# Designing a minibinder against a bacterial GatB/YqeY domain-containing protein

Target sequence: MTFLERIQNDLTEAMKAREELRLSVLRMVKSALKNKEIEKIRPLDDAEALQIVQTLVKQRRESIEQFTKGGRVDLAEKETREIAILETYLPSAPGEAEMDSAIEAAIAETGANSPKQMGAVVKAARTHLPGKTIDGKALSDRVRERLSRMS

Starting binder: RTLAEALGLTDPDDRRVFERVIRELRRRRGGESAFFTLLAKTDGEDLFKLVRNYRQENPEEFQRLLAEAAQ

Predicted starting complex, target first:
């Protein structure tokens, strides 16, 4: 069963259960996946589909900050609930200890000792977190912070 | 073409809100993040989502048109 087929099945179940927010989110996911398939003129593989879902989550995290700064906590809470639904389709994110362990392994592997080498460390750290949903900004920020303490 | 035209803003109330946000963005000399924060302060969840969707589909064009609008 493809990721798109899974989304279509879950959309049908959300309709039957009258889960309005979940239905709305799944329609958005389906639309985004379909648009990308049309653009590529081929079906998406699972990695491509997951990347689209991760982009939708990132976009909503940005909107939460913007709604909060705008005094619209009600809309920020709605976005938070949408993220919770999207995240059910993603692999687990690494815990803090797991992230820190991967960063330390990457530093050891690369021999890095300054923030100038952050790109190599980030690349290596990703190889120590197979099958995890990684927030690229969070990883980069933690790597930069860690390397800054070394210099 | 202008950012208002690219967004398809035909409703006069939406255009008034959009133009007010752009004037404030110019005054603050703000970028994209400030623009969305200002939009978030309006009553228009629909306008915010319209703009967010346009940026998602046209990121480079959006940056160019926003910069031109905010000059």
């Amino acid at each position: 069963m493809t990721f798109l087929e899974r989304i279509q099945n879950d959309l049908t179940e959300a309709m039957k259960a009258r889960e309005e927010l979940r239905l709305s989110v799944l329609r958005m996911v389906k639309s985004a996946l379909k648009n990308k398939e049309i653009e590529k003129i081929r079906p998406l593989d699972d990695a491509e589909a997951l990347q689209i879902v991760q982009t939708l989550v990132k976009q909503r995290r940005e909107s939460i900050e913007q709604f909060t700064k705008g005094g619209r906590v009600d809309l920020a809470e709605k976005e938070t609930r949408e993220i919770a639904i999207l995240e059910t389709y993603l692999p687990s994110a690494p815990g803090e200890a797991e992230m820190d362990s991967a960063i330390e392994a990457a530093i050891a592997e690369t021999g890095a000792n300054s923030p100038k080498q952050m790109g190599a460390v980030v690349k290596a750290a990703r190889t120590h977190l197979p099958g995890k949903t990684i927030d690229g900004k969070a990883l980069s920020d933690r790597v930069r912070e860690r390397l800054s303490r070394m210099s | 073409r202008t950012l208002a035209e690219a967004l398809g803003l035909t409703d006069p109330d939406d255009r008034r809100v959009f133009e007010r946000v752009i004037r404030e963005l110019r005054r603050r000399r703000g970028g994209e993040s400030a623009f969305f924060t200002l939009l978030a302060k309006t009553d228009g969840e629909d306008l915010f989502k319209l703009v967010r969707n346009y940026r998602q589909e046209n990121p480079e064009e959006f940056q160019r048109l926003l910069a031109e609008a905010a000059q």

All structures and outcomes here are computed rather than measured, with each effect on binding judged from a predicted complex.

## Variant 1: Phe36Thr + Phe48Thr

The binder's Phe36, in helix 3, rests on target Gln66, while its Phe48, in helix 4, covers target Ser63, Gln66 and Phe67. Replacing both with threonine leaves the predicted hold on the target much looser than that of the starting design, our running best. No reliable pose emerges. Threonine probably cannot cover the same surface as a ring, though the two mutations cannot be judged separately.

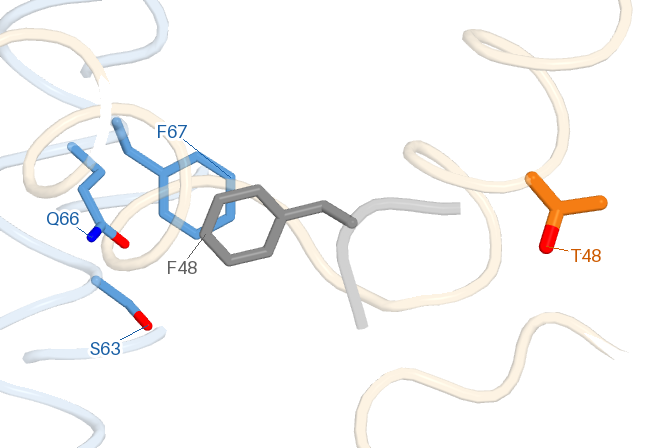
Phe48Thr laid onto the earlier design's pose, with the old side chain in gray, the new one in orange, and target Ser63, Gln66 and Phe67 in blue. Throughout, dashed lines are the polar contacts of just the one model drawn; the text counts only contacts that most of the models share.

## Variant 2: Thr37Ala

Binder Thr37, in helix 3, leans against target Lys69. Versus the running best, the Thr37Ala variant is predicted to be the weaker binder. Its placement is uncertain, and alanine may be too short to maintain the contact.

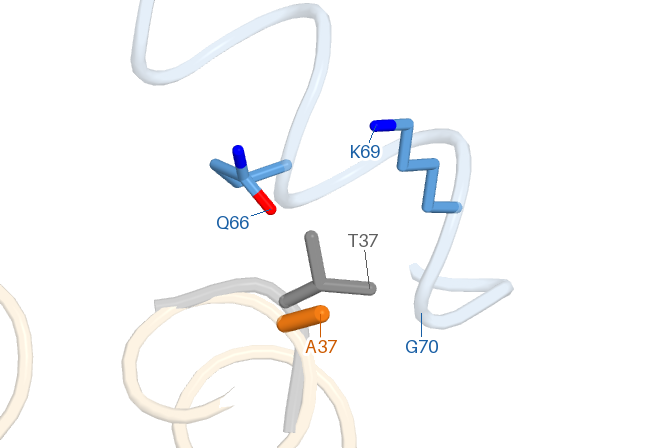
Thr37Ala near target Gln66, Lys69 and Gly70.

## Variant 3: Arg55Gln

Binder Arg55, in helix 4, forms a salt bridge with target Glu62. As a result of Arg55Gln, much of the predicted affinity is lost. The complex cannot be modelled with confidence. Glutamine is shorter and neutral, which suggests that the charge pair matters.

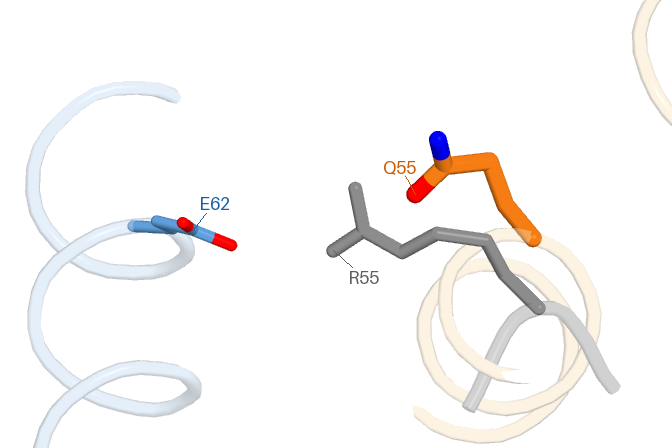
Arg55Gln with target Glu62.

## Variant 4: Phe48Tyr + Gln56Phe

Binder Phe48 lies on target Ser63, Gln66 and Phe67, while binder Gln56, further along helix 4, only grazes target Thr55 and Gln59. The computed effect of Phe48Tyr + Gln56Phe on binding is positive, and this becomes the running best.

Tyr48 keeps the ring's packing and adds hydrogen bonds to target Ser63 and Gln66. Phe56 settles against target Ala32, Thr55, Leu56 and Gln59, and binder Arg52 now packs against target Arg60. Both mutations make chemical sense, with a hydroxyl meeting polar groups and a ring covering a largely nonpolar patch, but neither can be credited alone.

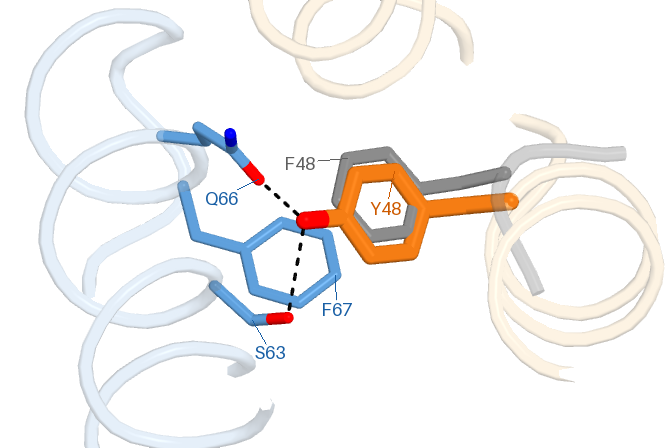
Phe48Tyr with target Ser63, Gln66 and Phe67.

## Variant 5: Gly31Asp

Binder Gly31 sits in a loop and has no lasting contact with the target. Under Gly31Asp, interaction with the target is predicted to be favoured, so the mutation is carried forward. Asp31 makes no stable contact either, leaving the gain unexplained by the interface. An effect on the loop's shape is one possibility.

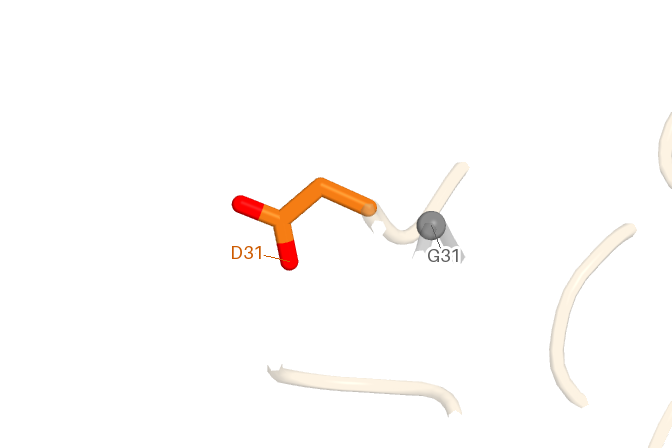
Gly31Asp, with no target residue close enough to be drawn.

## Variant 6: Thr37Ala

This mutation returns on the updated binder, where Thr37 still touches target Lys69. It leaves the modelled hold looser than that of the running best. Ala37 merely brushes target Gln66. The binder also loses the packing of Phe36 on target Gln66 and of Lys41 on target Gly70, along with Tyr48's hydrogen bond to Gln66. Bulk at position 37 may help seat helix 3.

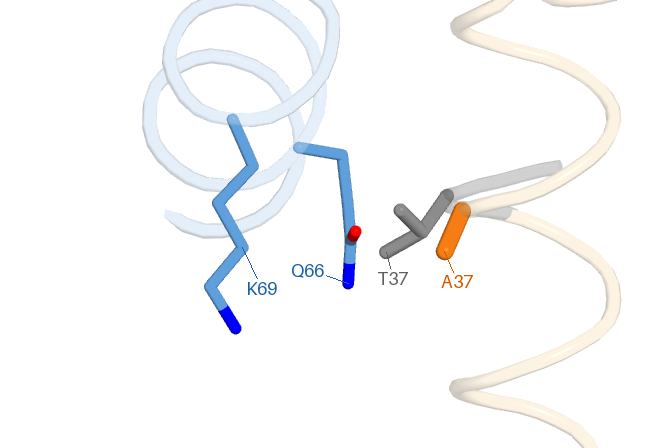
Thr37Ala near target Gln66 and Lys69.

## Variant 7: Lys41Gln + Glu45Tyr

Binder Lys41, in helix 3, lies against target Gly70. Binder Glu45, in helix 4, touches target Leu75 and forms a salt bridge with target Lys78. Versus the running best, this variant is expected to be a far weaker binder.

Gln41 still meets Gly70, while Tyr45 packs on target Phe67, Leu75 and Lys78 and hydrogen-bonds to target Glu79. Binder Thr37 gains hydrogen bonds to target Gln66. However, the salt bridge is gone, as are Tyr48's bond to Gln66 and binder Arg52's packing on target Arg60. The new contacts apparently do not make up for these losses, and either mutation could be responsible.

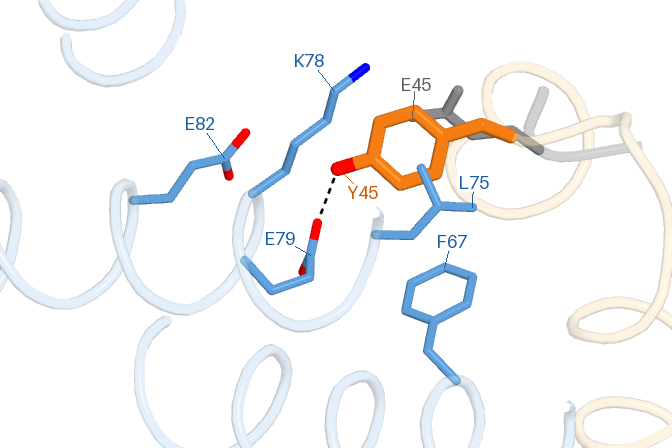
Glu45Tyr among target Phe67, Leu75, Lys78, Glu79 and Glu82.

## Variant 8: Phe56Val

Binder Phe56 covers target Ala32, Thr55, Leu56 and Gln59. With Phe56Val, predicted affinity falls sharply. No dependable pose is found. Valine probably cannot span the patch, and its β-branched side chain may also suit the helix less well than phenylalanine or the original glutamine.

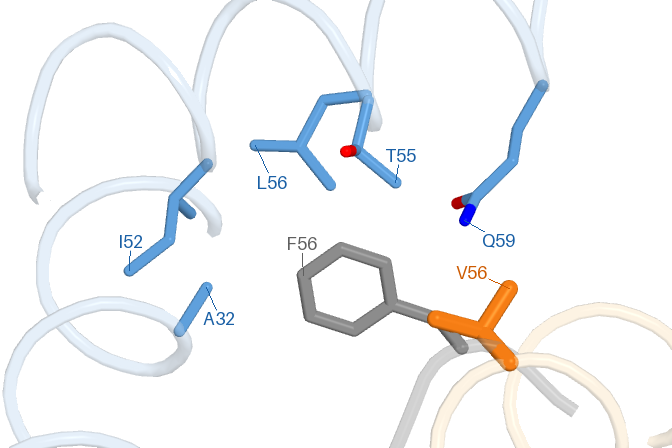
Phe56Val by target Ala32, Ile52, Thr55, Leu56 and Gln59.

## Variant 9: Tyr48Leu

Binder Tyr48 hydrogen-bonds to target Ser63 and Gln66 and lies against target Phe67. The computed effect of Tyr48Leu on binding is strongly negative. The binder has no trustworthy placement. Leucine lacks both the hydroxyl and the flat ring, and since phenylalanine supported a pose, the ring is probably the more serious loss.

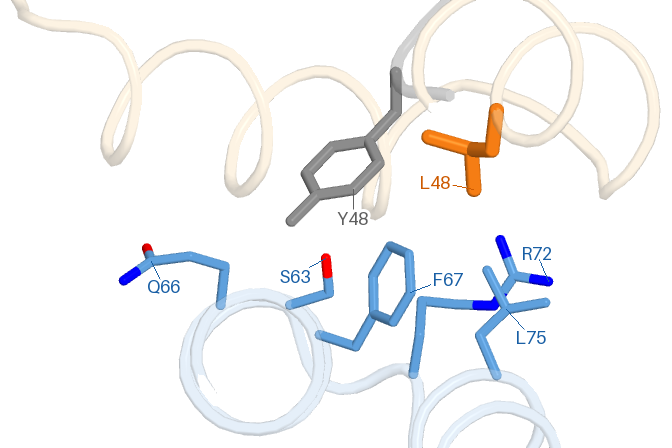
Tyr48Leu with target Ser63, Gln66, Phe67, Arg72 and Leu75.

## Variant 10: Glu45Val + Arg52Gln

Binder Glu45 touches target Leu75 and pairs with target Lys78. Binder Arg52, in helix 4, hydrogen-bonds to target Ser63 and forms a salt bridge with target Glu79, while lying against the like-charged target Arg60. Under this variant, interaction is predicted to be heavily disfavoured. The model yields no convincing complex. Removing two salt bridges probably outweighs any relief of repulsion, though each mutation's share is unknown.

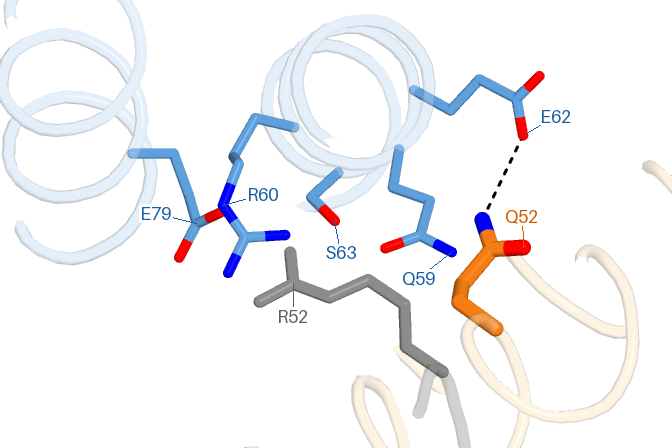
Arg52Gln among target Gln59, Arg60, Glu62, Ser63 and Glu79.

## Variant 11: Phe36Tyr

Binder Phe36 rests on target Gln66. Adding a hydroxyl through Phe36Tyr leaves the predicted hold far looser than that of the running best. Tyr36 still packs there, and binder Thr37 gains hydrogen bonds to Gln66. Yet Tyr48 loses its own bond to that residue, and binder Arg52 no longer packs on target Arg60. The same rearrangement appears in variant 7, suggesting a less favourable seating, although the contacts hardly explain so large a drop.

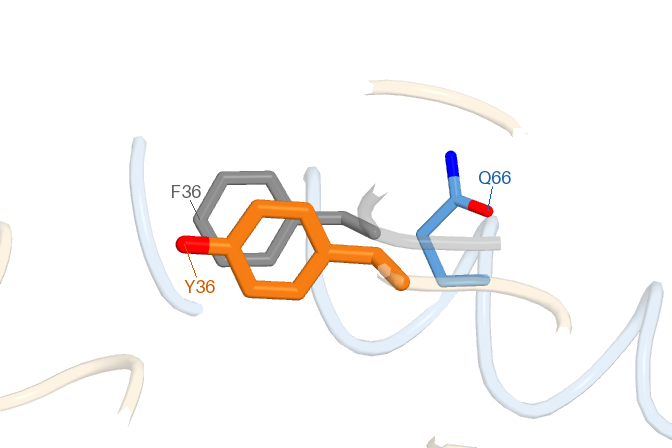
Phe36Tyr with target Gln66.

## Variant 12: Lys49Tyr

Binder Lys49, in helix 4, sits close to the similarly positive target Lys78. Versus the running best, the Lys49Tyr variant is modelled as the stronger binder, and it takes over that role. Tyr49 packs against target Phe67, and binder Glu45 switches its salt bridge from Lys78 to target Arg72. The likely benefit is twofold: a repulsion disappears, and an aromatic ring gains an aromatic neighbour.

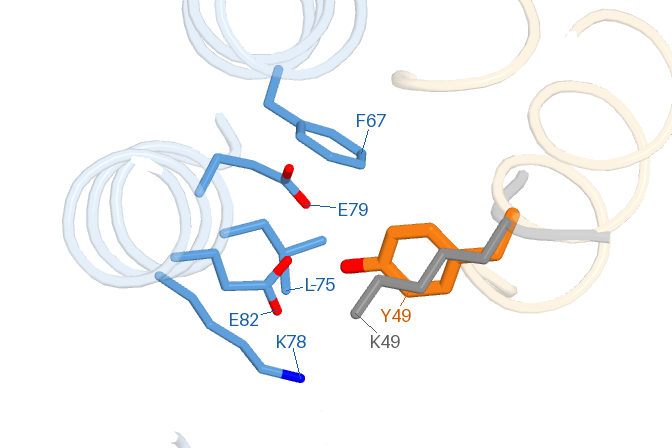
Lys49Tyr with target Phe67, Leu75, Lys78, Glu79 and Glu82.

## Variant 13: Arg55Lys + Phe56Ile

Binder Arg55 pairs with target Glu62, and binder Phe56 covers the patch around target Ala32 and Leu56. As a result of Arg55Lys + Phe56Ile, a great deal of computed affinity is lost.

Lys55 hardly reaches Glu62, and Ile56 packs only on target Gln59. Binder Tyr49 gains a hydrogen bond to target Glu79, but binder Ala40 loses its packing on target Gln66, and binder Arg52 its packing on target Gln59 and Arg60. Preserving charge and hydrophobicity seems insufficient when reach and shape change, though the mutations are not separated here.

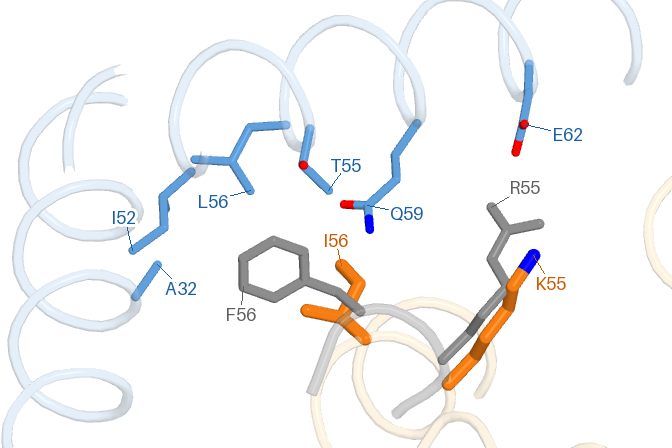
Arg55Lys + Phe56Ile with target Ala32, Thr55, Leu56, Gln59 and Glu62.

## Variant 14: Tyr48Arg

Binder Tyr48 sits on target Ser63, Gln66 and Phe67. The predicted effect of Tyr48Arg on binding is severely negative. No credible pose remains. Arginine can donate hydrogen bonds, but it probably replaces the ring poorly and may bring positive charge near target Arg72.

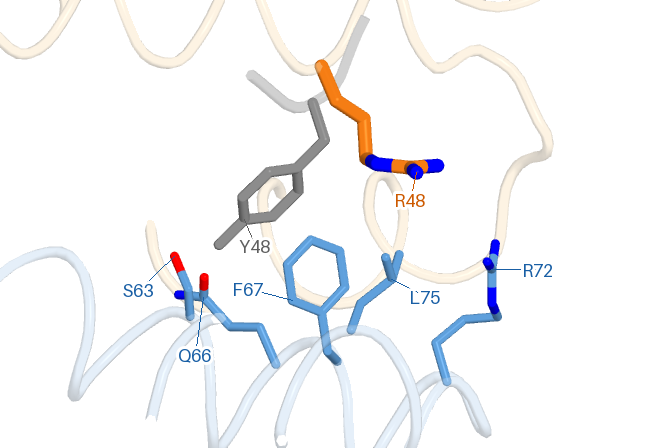
Tyr48Arg laid onto the earlier design's pose, with target Ser63, Gln66, Phe67, Arg72 and Leu75.

## Variant 15: Thr37Val

Binder Thr37 contacts target Lys69. Under Thr37Val, the modelled interaction is essentially unaffected, and the running best keeps its threonine. Val37 packs on both Lys69 and target Gln66, while binder Ala40 loses contact with Gln66. Valine resembles threonine in shape but has no hydroxyl. Taken with the alanine variants, this suggests that size matters more than polarity here.

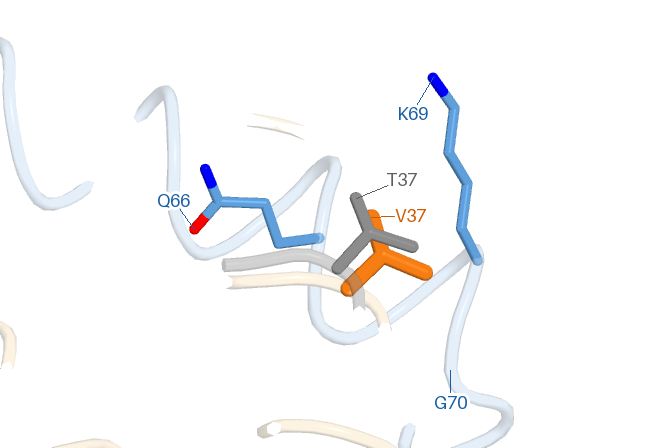
Thr37Val near target Gln66, Lys69 and Gly70.

## Variant 16: Ala40Leu

Binder Ala40, in helix 3, fits against target Gln66 and Phe67. Ala40Leu leaves the expected hold much looser than that of the running best. The binder cannot be placed reliably. Where even a methyl group touches the target, there is probably no room for leucine.

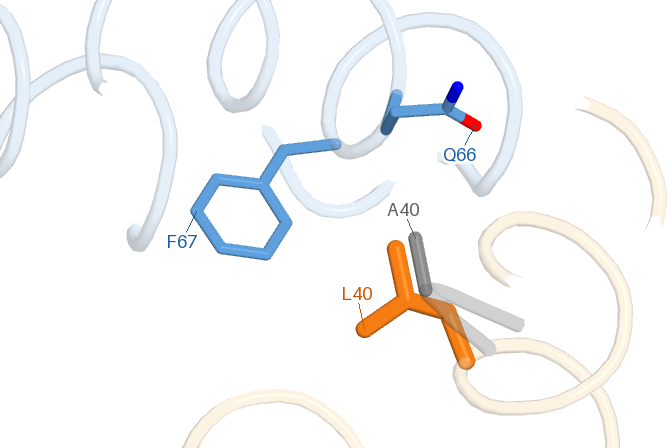
Ala40Leu with target Gln66 and Phe67.

## Variant 17: Lys41Leu

Binder Lys41 lies over target Gly70. Versus the running best, the Lys41Leu variant is predicted to be much the weaker binder. It gives no well-defined complex, which that one contact does little to explain. Lysine's charge or flexible chain may matter, as the glutamine-containing variant also fared poorly.

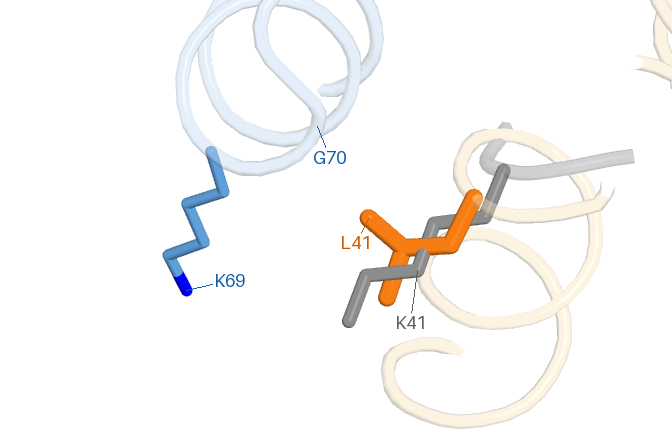
Lys41Leu near target Lys69 and Gly70.

## Variant 18: Tyr48Thr

Binder Tyr48 combines packing on target Phe67 with hydrogen bonds to target Ser63 and Gln66. With Tyr48Thr, predicted affinity drops steeply. The pose becomes uncertain. Threonine retains a hydroxyl, but its short side chain probably neither reaches those partners nor covers Phe67.

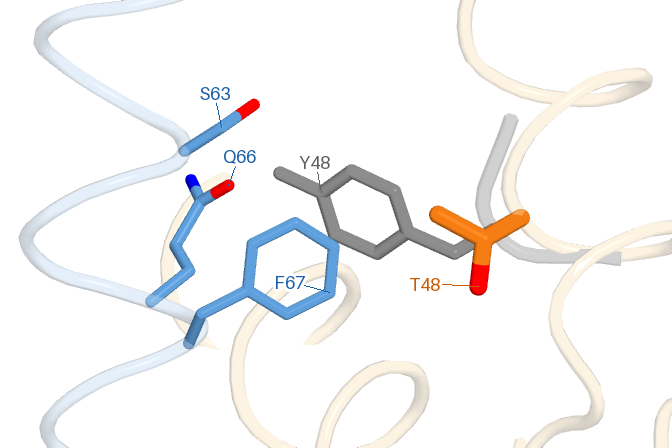
Tyr48Thr laid onto the earlier design's pose, with target Ser63, Gln66 and Phe67.

## Variant 19: Tyr48Leu + Tyr49Ile

Both binder tyrosines touch target Phe67, and Tyr48 also bonds to target Ser63 and Gln66. The computed effect of Tyr48Leu + Tyr49Ile on binding is strongly negative. No secure placement is found. Tyr48Leu was already damaging alone, so this variant says little about isoleucine at position 49.

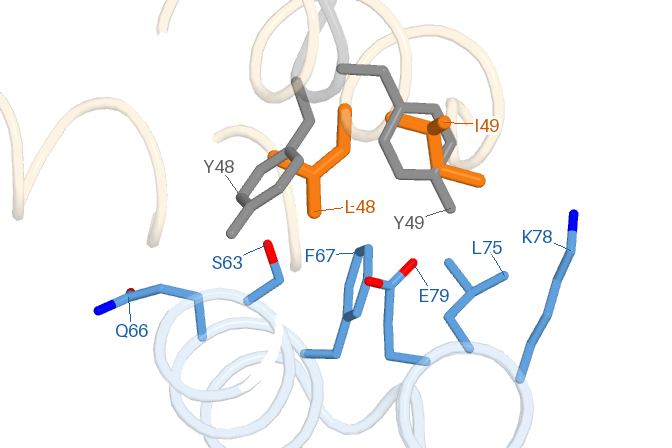
Tyr48Leu + Tyr49Ile with target Ser63, Gln66, Phe67, Leu75, Lys78 and Glu79.

## The resulting design

The overall best is variant 12, which carries Gly31Asp + Phe48Tyr + Lys49Tyr + Gln56Phe.

Final binder: RTLAEALGLTDPDDRRVFERVIRELRRRRGDESAFFTLLAKTDGEDLYYLVRNYRFENPEEFQRLLAEAAQ

It is predicted to bind far better than the starting design. Its interface is modelled with confidence and includes a hydrogen bond from the unmutated binder Glu57 to target Asn35.

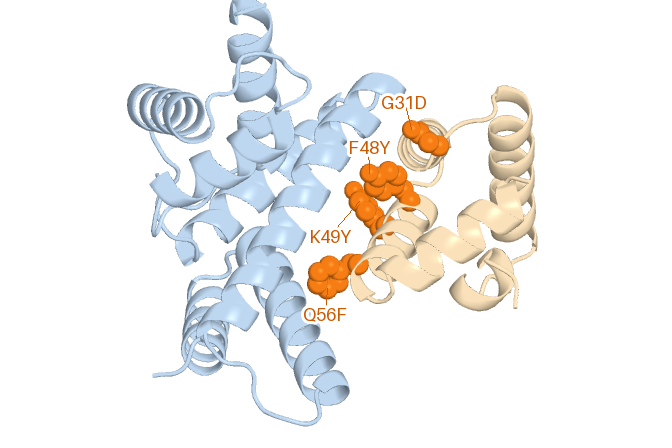
The final complex, with the target in pale blue, the binder in pale orange, and side chains that differ from the start as orange spheres.

## What this target wants from a binder

The predictions favour three aromatic residues on the binder's helix 4. Tyr48 covers target Phe67 while bonding to target Ser63 and Gln66, Tyr49 also packs on Phe67, and Phe56 spans target Ala32, Thr55, Leu56 and Gln59.

Around these rings, they favour keeping complementary charges: binder Arg55 with target Glu62, binder Arg52 with target Glu79, and binder Glu45 with target Arg72. The evidence is clearest for Arg55, since the other two were changed only alongside another mutation.

On the binder's helix 3, they favour Phe36, a threonine or valine at 37, a small residue at 40, and Lys41. Asp31 in the loop also helps in the models, for reasons that remain unclear.

The changes to avoid, on these predictions, are non-aromatic residues at binder position 48, β-branched ones at 56, a positive charge at 49, and loss of the arginine at 55. The same goes for tyrosine at 36, alanine at 37, and leucine at 40 or 41.